Reading an antibody interface through its mutations

The target is a DNA-binding protein from Microbacteriaceae, possibly a single domain of it: MSTQALFTLREIAEQLSIPYEVVRDNVYAGRWPHSKFSERTRRMSAEDVERVRAMTHHEPSDPTRSEAHQRTKRMRELLRAV

The starting antibody Fv, numbered sequentially along each chain: VH: QVQLQESGPGLVKPSETLSLTCTVSGGSVNSRSHSWGWIRQPPGKGLEWIGSILAREYIYYNPSLKSRVTISVDTSKNQFSLKMNSMTAADTAVYYCARVDHFLGDDDDGDDSYAWLYWGQGTLVTVSS VL: QSALTQPPSVSGAPGQRVAISCTGSSANSDDSDYVHWYQQLPRTAPKLLIYGGSKRPSGVPDRFSGSQSGTSASLVITGLQPEDEADYFCQSYDHSESRYVFGTGTKVTVL

In silico complex, binder last:
């Protein structure tokens, strides 16, 4: 019963604020999940976009590694050294 | 109307570096909607894409040339440039700068495409001792 | 290492029809982009002639037509004119390497 709206690659580029060519290359090269309707008609769902956001998410380096040499933290940190 | 003009030396010695500049008028090299690139053509032969820069951030090179090519942008002069190291006689060609434009797909048809719409006049570069 | 294959030359008399094929390597077959066509008059820069496989930019006469199926494309010139004597190049795109790929070129001779 669930239906999922499909977006054009132009709409996806707007949603992600990146150039259309970057979206198209990643879709057509098979690097990003999508729905293929023909050789030259590809669409993406909101779920596909969330998968891309997860795939491209970068965890920042642990800033406390550099700050550990500087003795004091202004912000509370509960993390283990990484 | 967008116009592109190549400038640089017409003669380069073997093993030296080619440096070419493309001056853009009627448009901005800082555009986030276009790619700017270099394409060469040896005399009497076909076209070879050298490299391009998309949205002033994404730089792509022909894999066969990547090790010796650098493309850069000077937004203050509205120019983009090609630097190609270690030139040989095989690099003798007409060098074109050009702009890629997007072409919207039809409503019911395929995704948008992009092609080389605006070209400079070309500049012959001869590699000779 | 792929270039699109085109015949080296074709010829025709004024008013006749000529066709130029453009075929890709198997490396591009599954995800081929649109094929574009360029006309290059002697000692001039290429000019976009056909985009998106079959569409004409403003100013290109309708005697030029393009078609595309799978990894093959064709440019047809009907009513051949002396000014059509030029080199013609097809072009595709490789999304995996963000690379533009040109055809080997076809010289059209008007007899």
């Amino acid at each position: 019963m669930s239906t999922q709206a499909l977006f054009t690659l132009r709409e996806i580029a707007e949603q992600l604020s990146i150039p259309y060519e970057v979206v198209r290359d990643n879709v057509y090269a098979g690097r990003w999940p999508h729905s293929k309707f023909s050789e030259r008609t590809r669409r993406m769902s909101a779920e596909d976009v969330e998968r891309v956001r997860a795939m491209t998410h970068h965890e920042p380096s642990d800033p406390t590694r550099s700050e550990a040499h500087q003795r004091t933290k202004r912000m509370r940190e509960l993390l283990r050294a990484v | 109307q967008v116009q592109l003009q190549e400038s640089g030396p017409g003669l380069v010695k073997p093993s030296e570096t080619l440096s070419l500049t493309c001056t853009v008028s009627g448009g901005s090299v800082n555009s986030r909607s276009h790619s700017w690139g270099w394409i060469r053509q040896p005399p009497g032969k076909g076209l070879e894409w050298i490299g391009s820069i998309l949205a002033r951030e994404y730089i792509y090179y022909n894999p066969s040339l990547k090790s010796r090519v650098t493309i850069s942008v000077d937004t203050s002069k509205n120019q983009f440039s090609l630097k190609m190291n270690s030139m040989t006689a095989a690099d003798t060609a007409v060098y074109y700068c050009a702009r890629v434009d997007h072409f919207l797909g039809d409503d019911d048809d395929g995704d948008d495409s992009y092609a080389w719409l605006y070209w400079g006049q070309g500049t012959l570069v001869t590699v000779s001792s | 290492q792929s270039a699109l294959t085109q015949p080296p030359s074709v010829s025709g008399a004024p008013g006749q029809r000529v066709a130029i094929s453009c075929t890709g390597s198997s490396a591009n077959s599954d995800d081929s982009d649109y094929v574009h066509w360029y006309q290059q008059l002697p000692r001039t820069a290429p000019k976009l002639l056909i985009y998106g496989g079959s569409k004409r930019p403003s100013g290109v006469p309708d005697r030029f037509s393009g078609s595309q199926s799978g990894t093959s494309a064709s440019l047809v010139i009907t009513g051949l004119q002396p000014e059509d004597e030029a080199d013609y190049f097809c072009q595709s795109y490789d999304h995996s390497e963000s690379r533009y790929v040109f055809g080997t070129g076809t010289k059209v001779t008007v007899l």

Every structure and outcome here is a model's prediction rather than a laboratory measurement.

1. Problem: Heavy-chain L54 rests against target P19 and E21, and light-chain D31 forms a salt bridge with target R42. How would a candidate with L54D and D31G compare with the starting design? Solution: Predicted affinity is far lower, and the model cannot place the antibody reliably. An aspartate beside E21 may be repelled, while glycine cannot pair with R42. Either could be responsible.

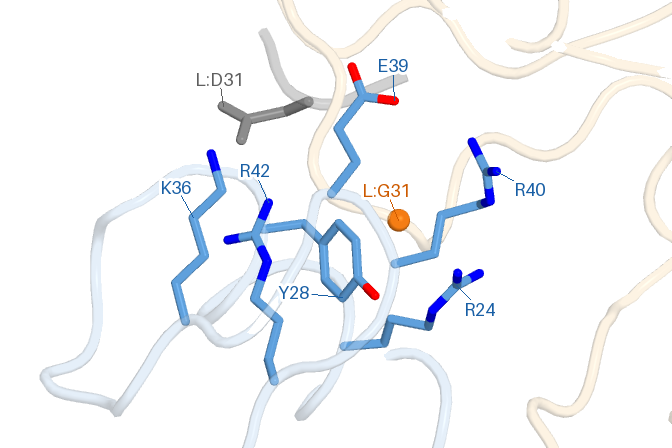
Light-chain D31G near target K36, R40 and R42, overlaid on the earlier pose, with the old side chain gray, the new one orange and target residues blue. These views use one predicted model apiece and draw its polar contacts as dashes; the text follows the consensus of the predictions, so the two can differ.

2. Problem: Heavy-chain Y60 grazes target V22, while heavy-chain Y114 lies against target Y20, E21 and R24 and hydrogen-bonds to D25. Do Y60G and Y114R together help, hurt or change nothing? Solution: They hurt predicted binding badly, leaving no trustworthy pose. Losing the well-connected Y114 ring is a plausible cause, though Y60G may contribute.

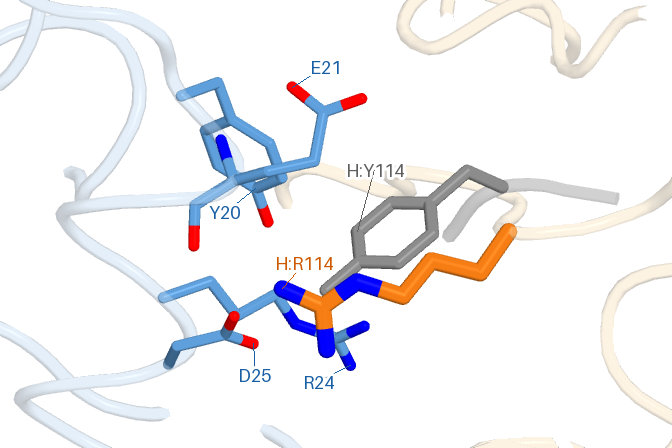
Heavy-chain Y114R overlaid on the earlier pose, with target Y20, E21, R24 and D25.

3. Problem: Heavy-chain Y58 covers target P19 and V22. Heavy-chain D112 pairs with target R10, packs against Y20 and hydrogen-bonds through its backbone to Y20 and R24. Would a candidate with Y58Q and D112T bind more weakly or more strongly? Solution: Much more weakly, the model predicts, and it settles on no clear pose. The pair removes an aromatic surface and a complementary charge, and either loss could matter.

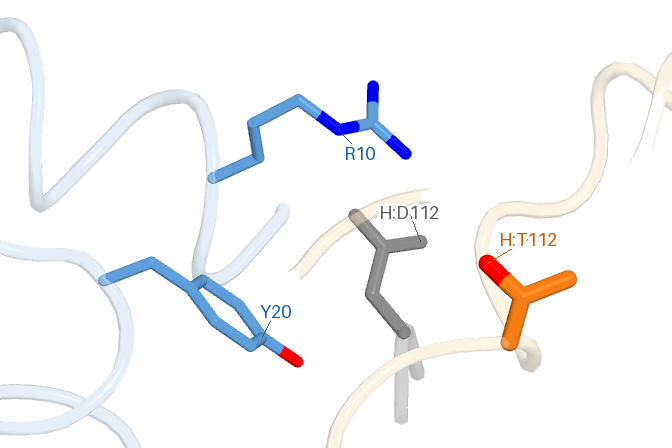
Heavy-chain D112T overlaid on the earlier pose, with target R10 and Y20.

4. Problem: Heavy-chain H102 sits against target Y20. Does H102V reduce affinity? Solution: Yes, predicted affinity falls. Valine only brushes target R10, and heavy-chain D111 loses touch with target L9. A short, branched side chain probably cannot replace the ring against Y20.

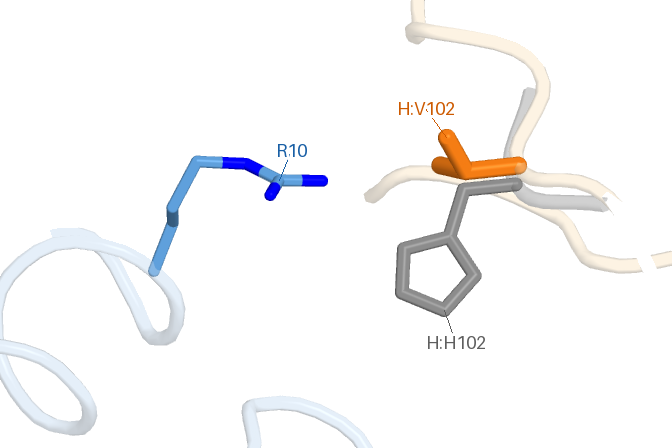
Heavy-chain H102V beside target R10, with the old binder overlaid on the new pose.

5. Problem: Light-chain Y93 touches target D25 and hydrogen-bonds to it. How would a candidate differing only by Y93K compare? Solution: Its predicted affinity is higher, and it becomes the incumbent. Lysine forms salt bridges with target E21 and D25, so a positive charge appears to suit this acidic patch. Light-chain H95 and Y100 also gain hydrogen bonds, to target D25 and E21 respectively.

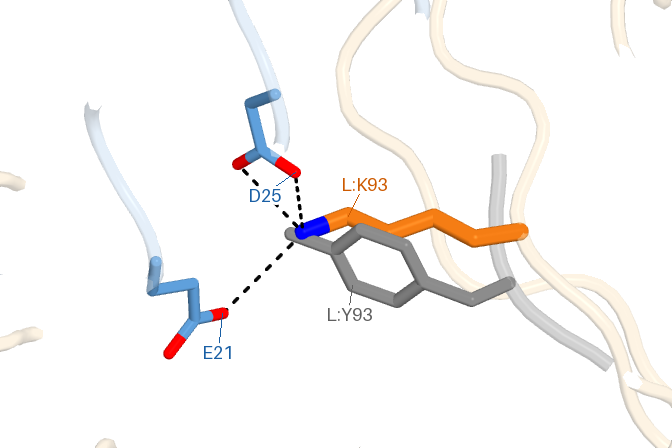
Light-chain Y93K with target E21 and D25.

6. Problem: With Y93K in place, heavy-chain H102 still meets target Y20. Is H102V helpful, harmful or neutral in this setting? Solution: Harmful, according to the prediction. Valine again gives up Y20 for a glancing contact with target R10, and light-chain D33 loses contact with target Y28. The repeat strengthens the case for a ring here.

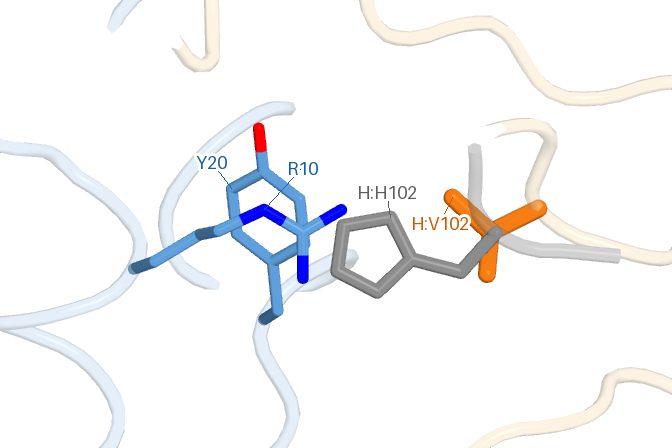
Heavy-chain H102V with target R10 and Y20.

7. Problem: Heavy-chain R32 hydrogen-bonds to the backbone of target S17, and heavy-chain H102 leans on target Y20. Would R32N with H102P weaken or strengthen binding? Solution: Weaken it, in the model's view. Asparagine makes no lasting contact, and proline, like valine, merely skims target R10. Losing the Y20 contact fits the earlier results, but R32N may share the blame.

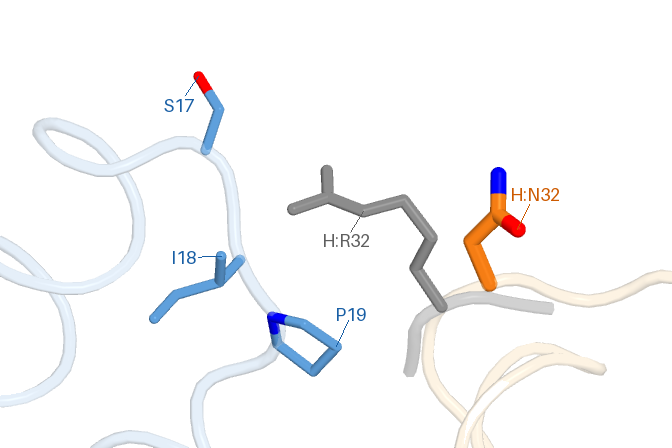
Heavy-chain R32N with target S17, I18 and P19.

8. Problem: Light-chain D33 forms a salt bridge with target R24 and touches Y28. Does D33Q lower affinity? Solution: Yes, predicted affinity drops sharply. Position 33 is left with a backbone hydrogen bond to target R40. The heavy-chain CDR-H3 contacts shift too: D111 loses its hydrogen bonds to target Y28 and R40, while D109 and G110 pick up contacts. The charge facing R24 probably helps hold this whole region in place.

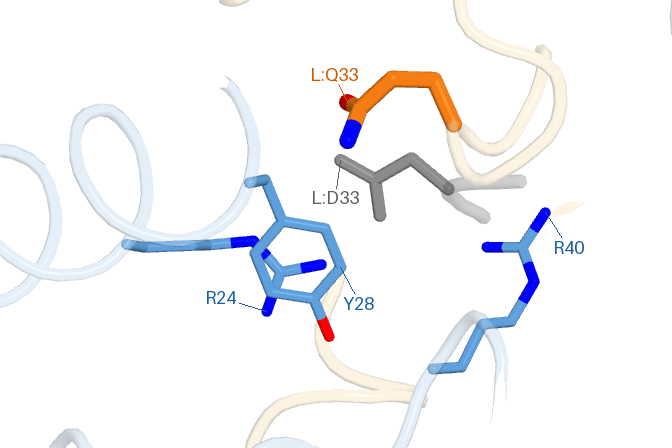
Light-chain D33Q with target R24, Y28 and R40.

9. Problem: Heavy-chain S113 just reaches target R24, and light-chain K55 has no stable target contact. How would a candidate with S113P and K55N compare? Solution: Predicted affinity is higher, making this the incumbent. Neither new residue holds a target contact, but heavy-chain G105 gains a backbone hydrogen bond to target R10, and light-chain D31 bridges to target K36 and R42. Proline may stiffen CDR-H3, or removing a lysine may suit the arginine-rich target. Neither mutation can be credited alone.

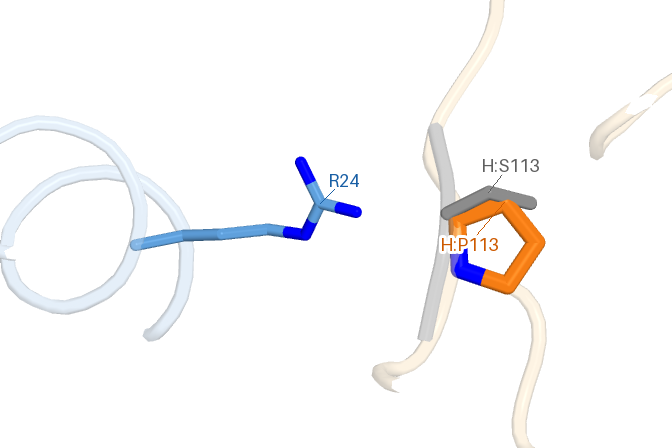
Heavy-chain S113P with target R24.

10. Problem: Heavy-chain S33 has no regular target contact, and heavy-chain L104 packs against target R10. Do S33D and L104P help, hurt or neither? Solution: The prediction is neutral, so the incumbent stays. Aspartate grazes target E21, and proline lets go of R10. Heavy-chain H102 gains hydrogen bonds to target R10 and E21, while heavy-chain Y114 loses target Y20. Gains and losses may cancel.

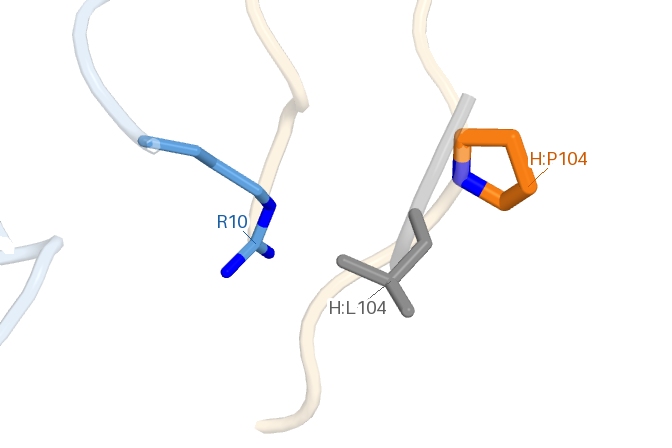
Heavy-chain L104P with target R10.

11. Problem: Light-chain Y34 lies against target R24 and R40, and the backbone of light-chain S96 hydrogen-bonds to target R31. Would Y34K with S96R bind more weakly or more strongly? Solution: Far more weakly, by prediction. Lysine keeps only the R40 contact, while arginine retains the backbone bond and touches target A29. Heavy-chain D111 loses its backbone bond to target R40. Adding positive charges near target arginines is a likely problem, though the mutations are not tested separately.

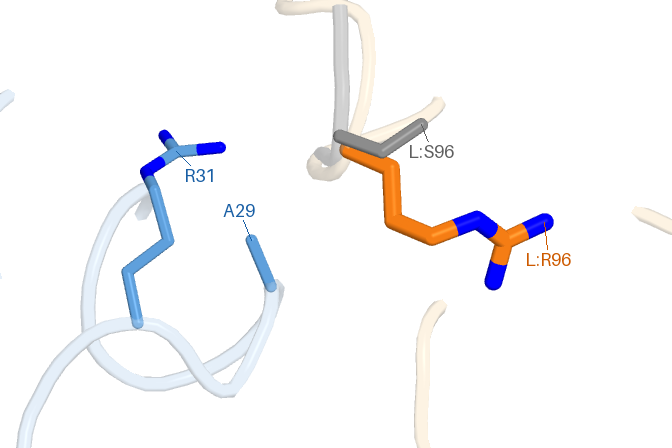
Light-chain S96R with target A29 and R31.

12. Problem: Light-chain Y100 hydrogen-bonds to target E21. Does Y100S cost affinity? Solution: No, predicted affinity holds about steady, and the incumbent is kept. Serine makes no persistent contact, and light-chain D31 loses its bridge to target K36. The tyrosine's bond seems dispensable, perhaps because light-chain K93 already engages E21.

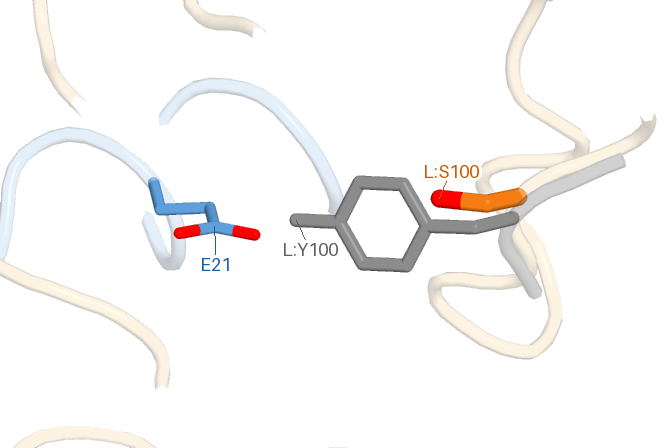
Light-chain Y100S with target E21.

13. Problem: Heavy-chain R56 has no consistent contact with the target. How would an R56T candidate compare? Solution: Predicted affinity is comparable, so the mutation is not adopted. Threonine also stays off the target, which probably explains the tolerance. Light-chain D31 loses its bridges to target K36 and R42, suggesting that they are not essential.

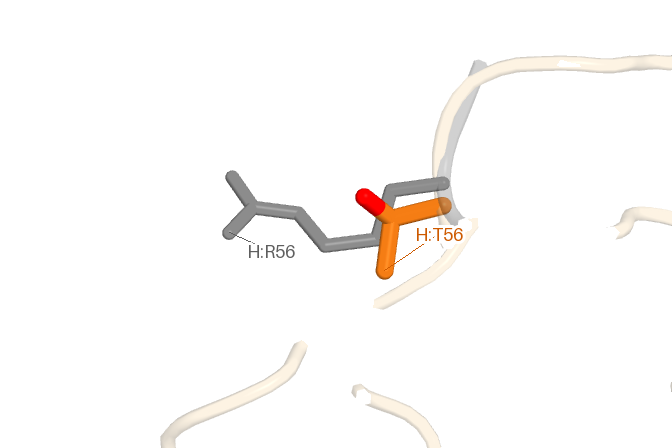
Close-up of heavy-chain R56T, with no target residue near enough to draw.

14. Problem: The backbone of heavy-chain G105 hydrogen-bonds to target R10. Is G105D a gain, a loss or neutral? Solution: Neutral in the model, and the incumbent remains. The new aspartate hardly meets R10, but neighbouring heavy-chain D106 forms a salt bridge with it. Light-chain D31 again loses its bridges. This already acidic loop may have little use for another negative charge.

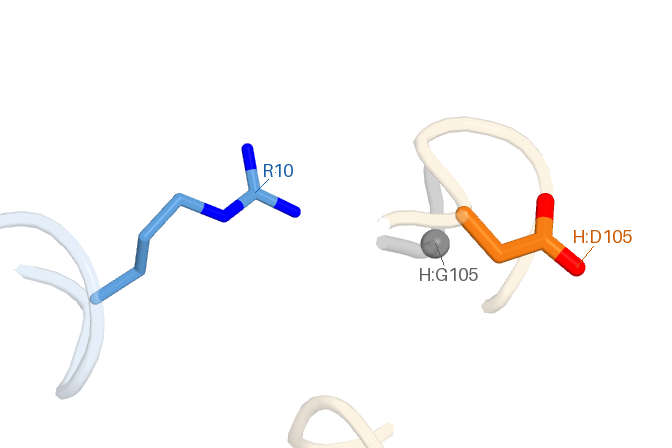
Heavy-chain G105D with target R10.

15. Problem: Heavy-chain L54 contacts target P19 and E21, and heavy-chain Y114 contacts target Y20, E21, R24 and D25. Would L54Y with Y114R make binding weaker or stronger? Solution: Much weaker, the model expects, with no dependable pose. Y114R has now fared poorly with different partners, which casts suspicion on it. However, both candidates that replace L54 also fare poorly, so the cause stays open.

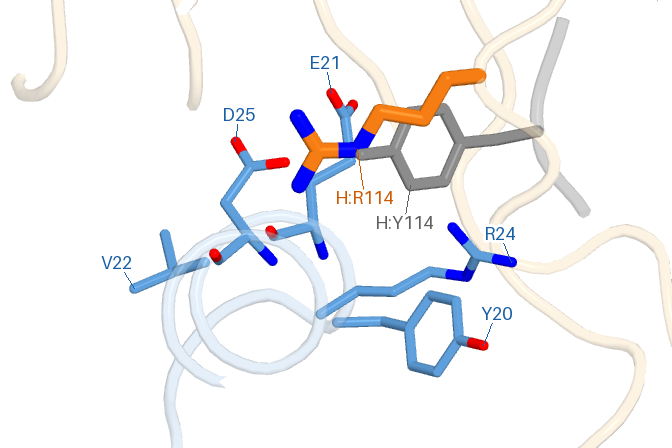
Heavy-chain Y114R overlaid on the earlier pose, with target Y20, E21, V22, R24 and D25.

The best design is candidate 9, which carries light-chain Y93K and K55N and heavy-chain S113P. It has a confidently modelled interface and is predicted to bind far better than the starting design.

Its sequence: VH: QVQLQESGPGLVKPSETLSLTCTVSGGSVNSRSHSWGWIRQPPGKGLEWIGSILAREYIYYNPSLKSRVTISVDTSKNQFSLKMNSMTAADTAVYYCARVDHFLGDDDDGDDPYAWLYWGQGTLVTVSS VL: QSALTQPPSVSGAPGQRVAISCTGSSANSDDSDYVHWYQQLPRTAPKLLIYGGSNRPSGVPDRFSGSQSGTSASLVITGLQPEDEADYFCQSKDHSESRYVFGTGTKVTVL

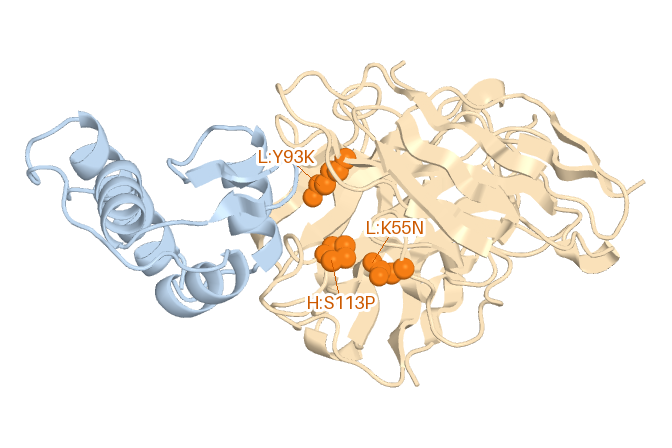
The final complex, with the target pale blue, the binder pale orange and side chains that differ from the start as orange spheres.

So what does this target want? The predictions favor matching charge patch by patch. Acidic target E21 and D25 suit a lysine at light-chain 93, while target R24 suits an aspartate at light-chain 33. Each preference is backed by a single mutation. In the modelled complex, heavy-chain D107, D111 and D112 also supply negative charge to target R10 and R43, with D111 pairing backbone to backbone with target R40, though none is tested alone.

The predictions also favor keeping heavy-chain H102 against target Y20. With less certainty, since they change only in pairs, they favor aromatic rings at heavy-chain 58 and 114 and light-chain 34, and leucine at heavy-chain 54 beside target P19. Heavy-chain P113 and light-chain N55 are best kept together, while heavy-chain 56 and 105 and light-chain 100 tolerate the substitutions tried.

The changes to avoid, on these predictions, are neutralizing light-chain D33, replacing the rings that lie against the target's Y20 to R24 stretch, and probably adding positive charge beside target R24, R31 and R40.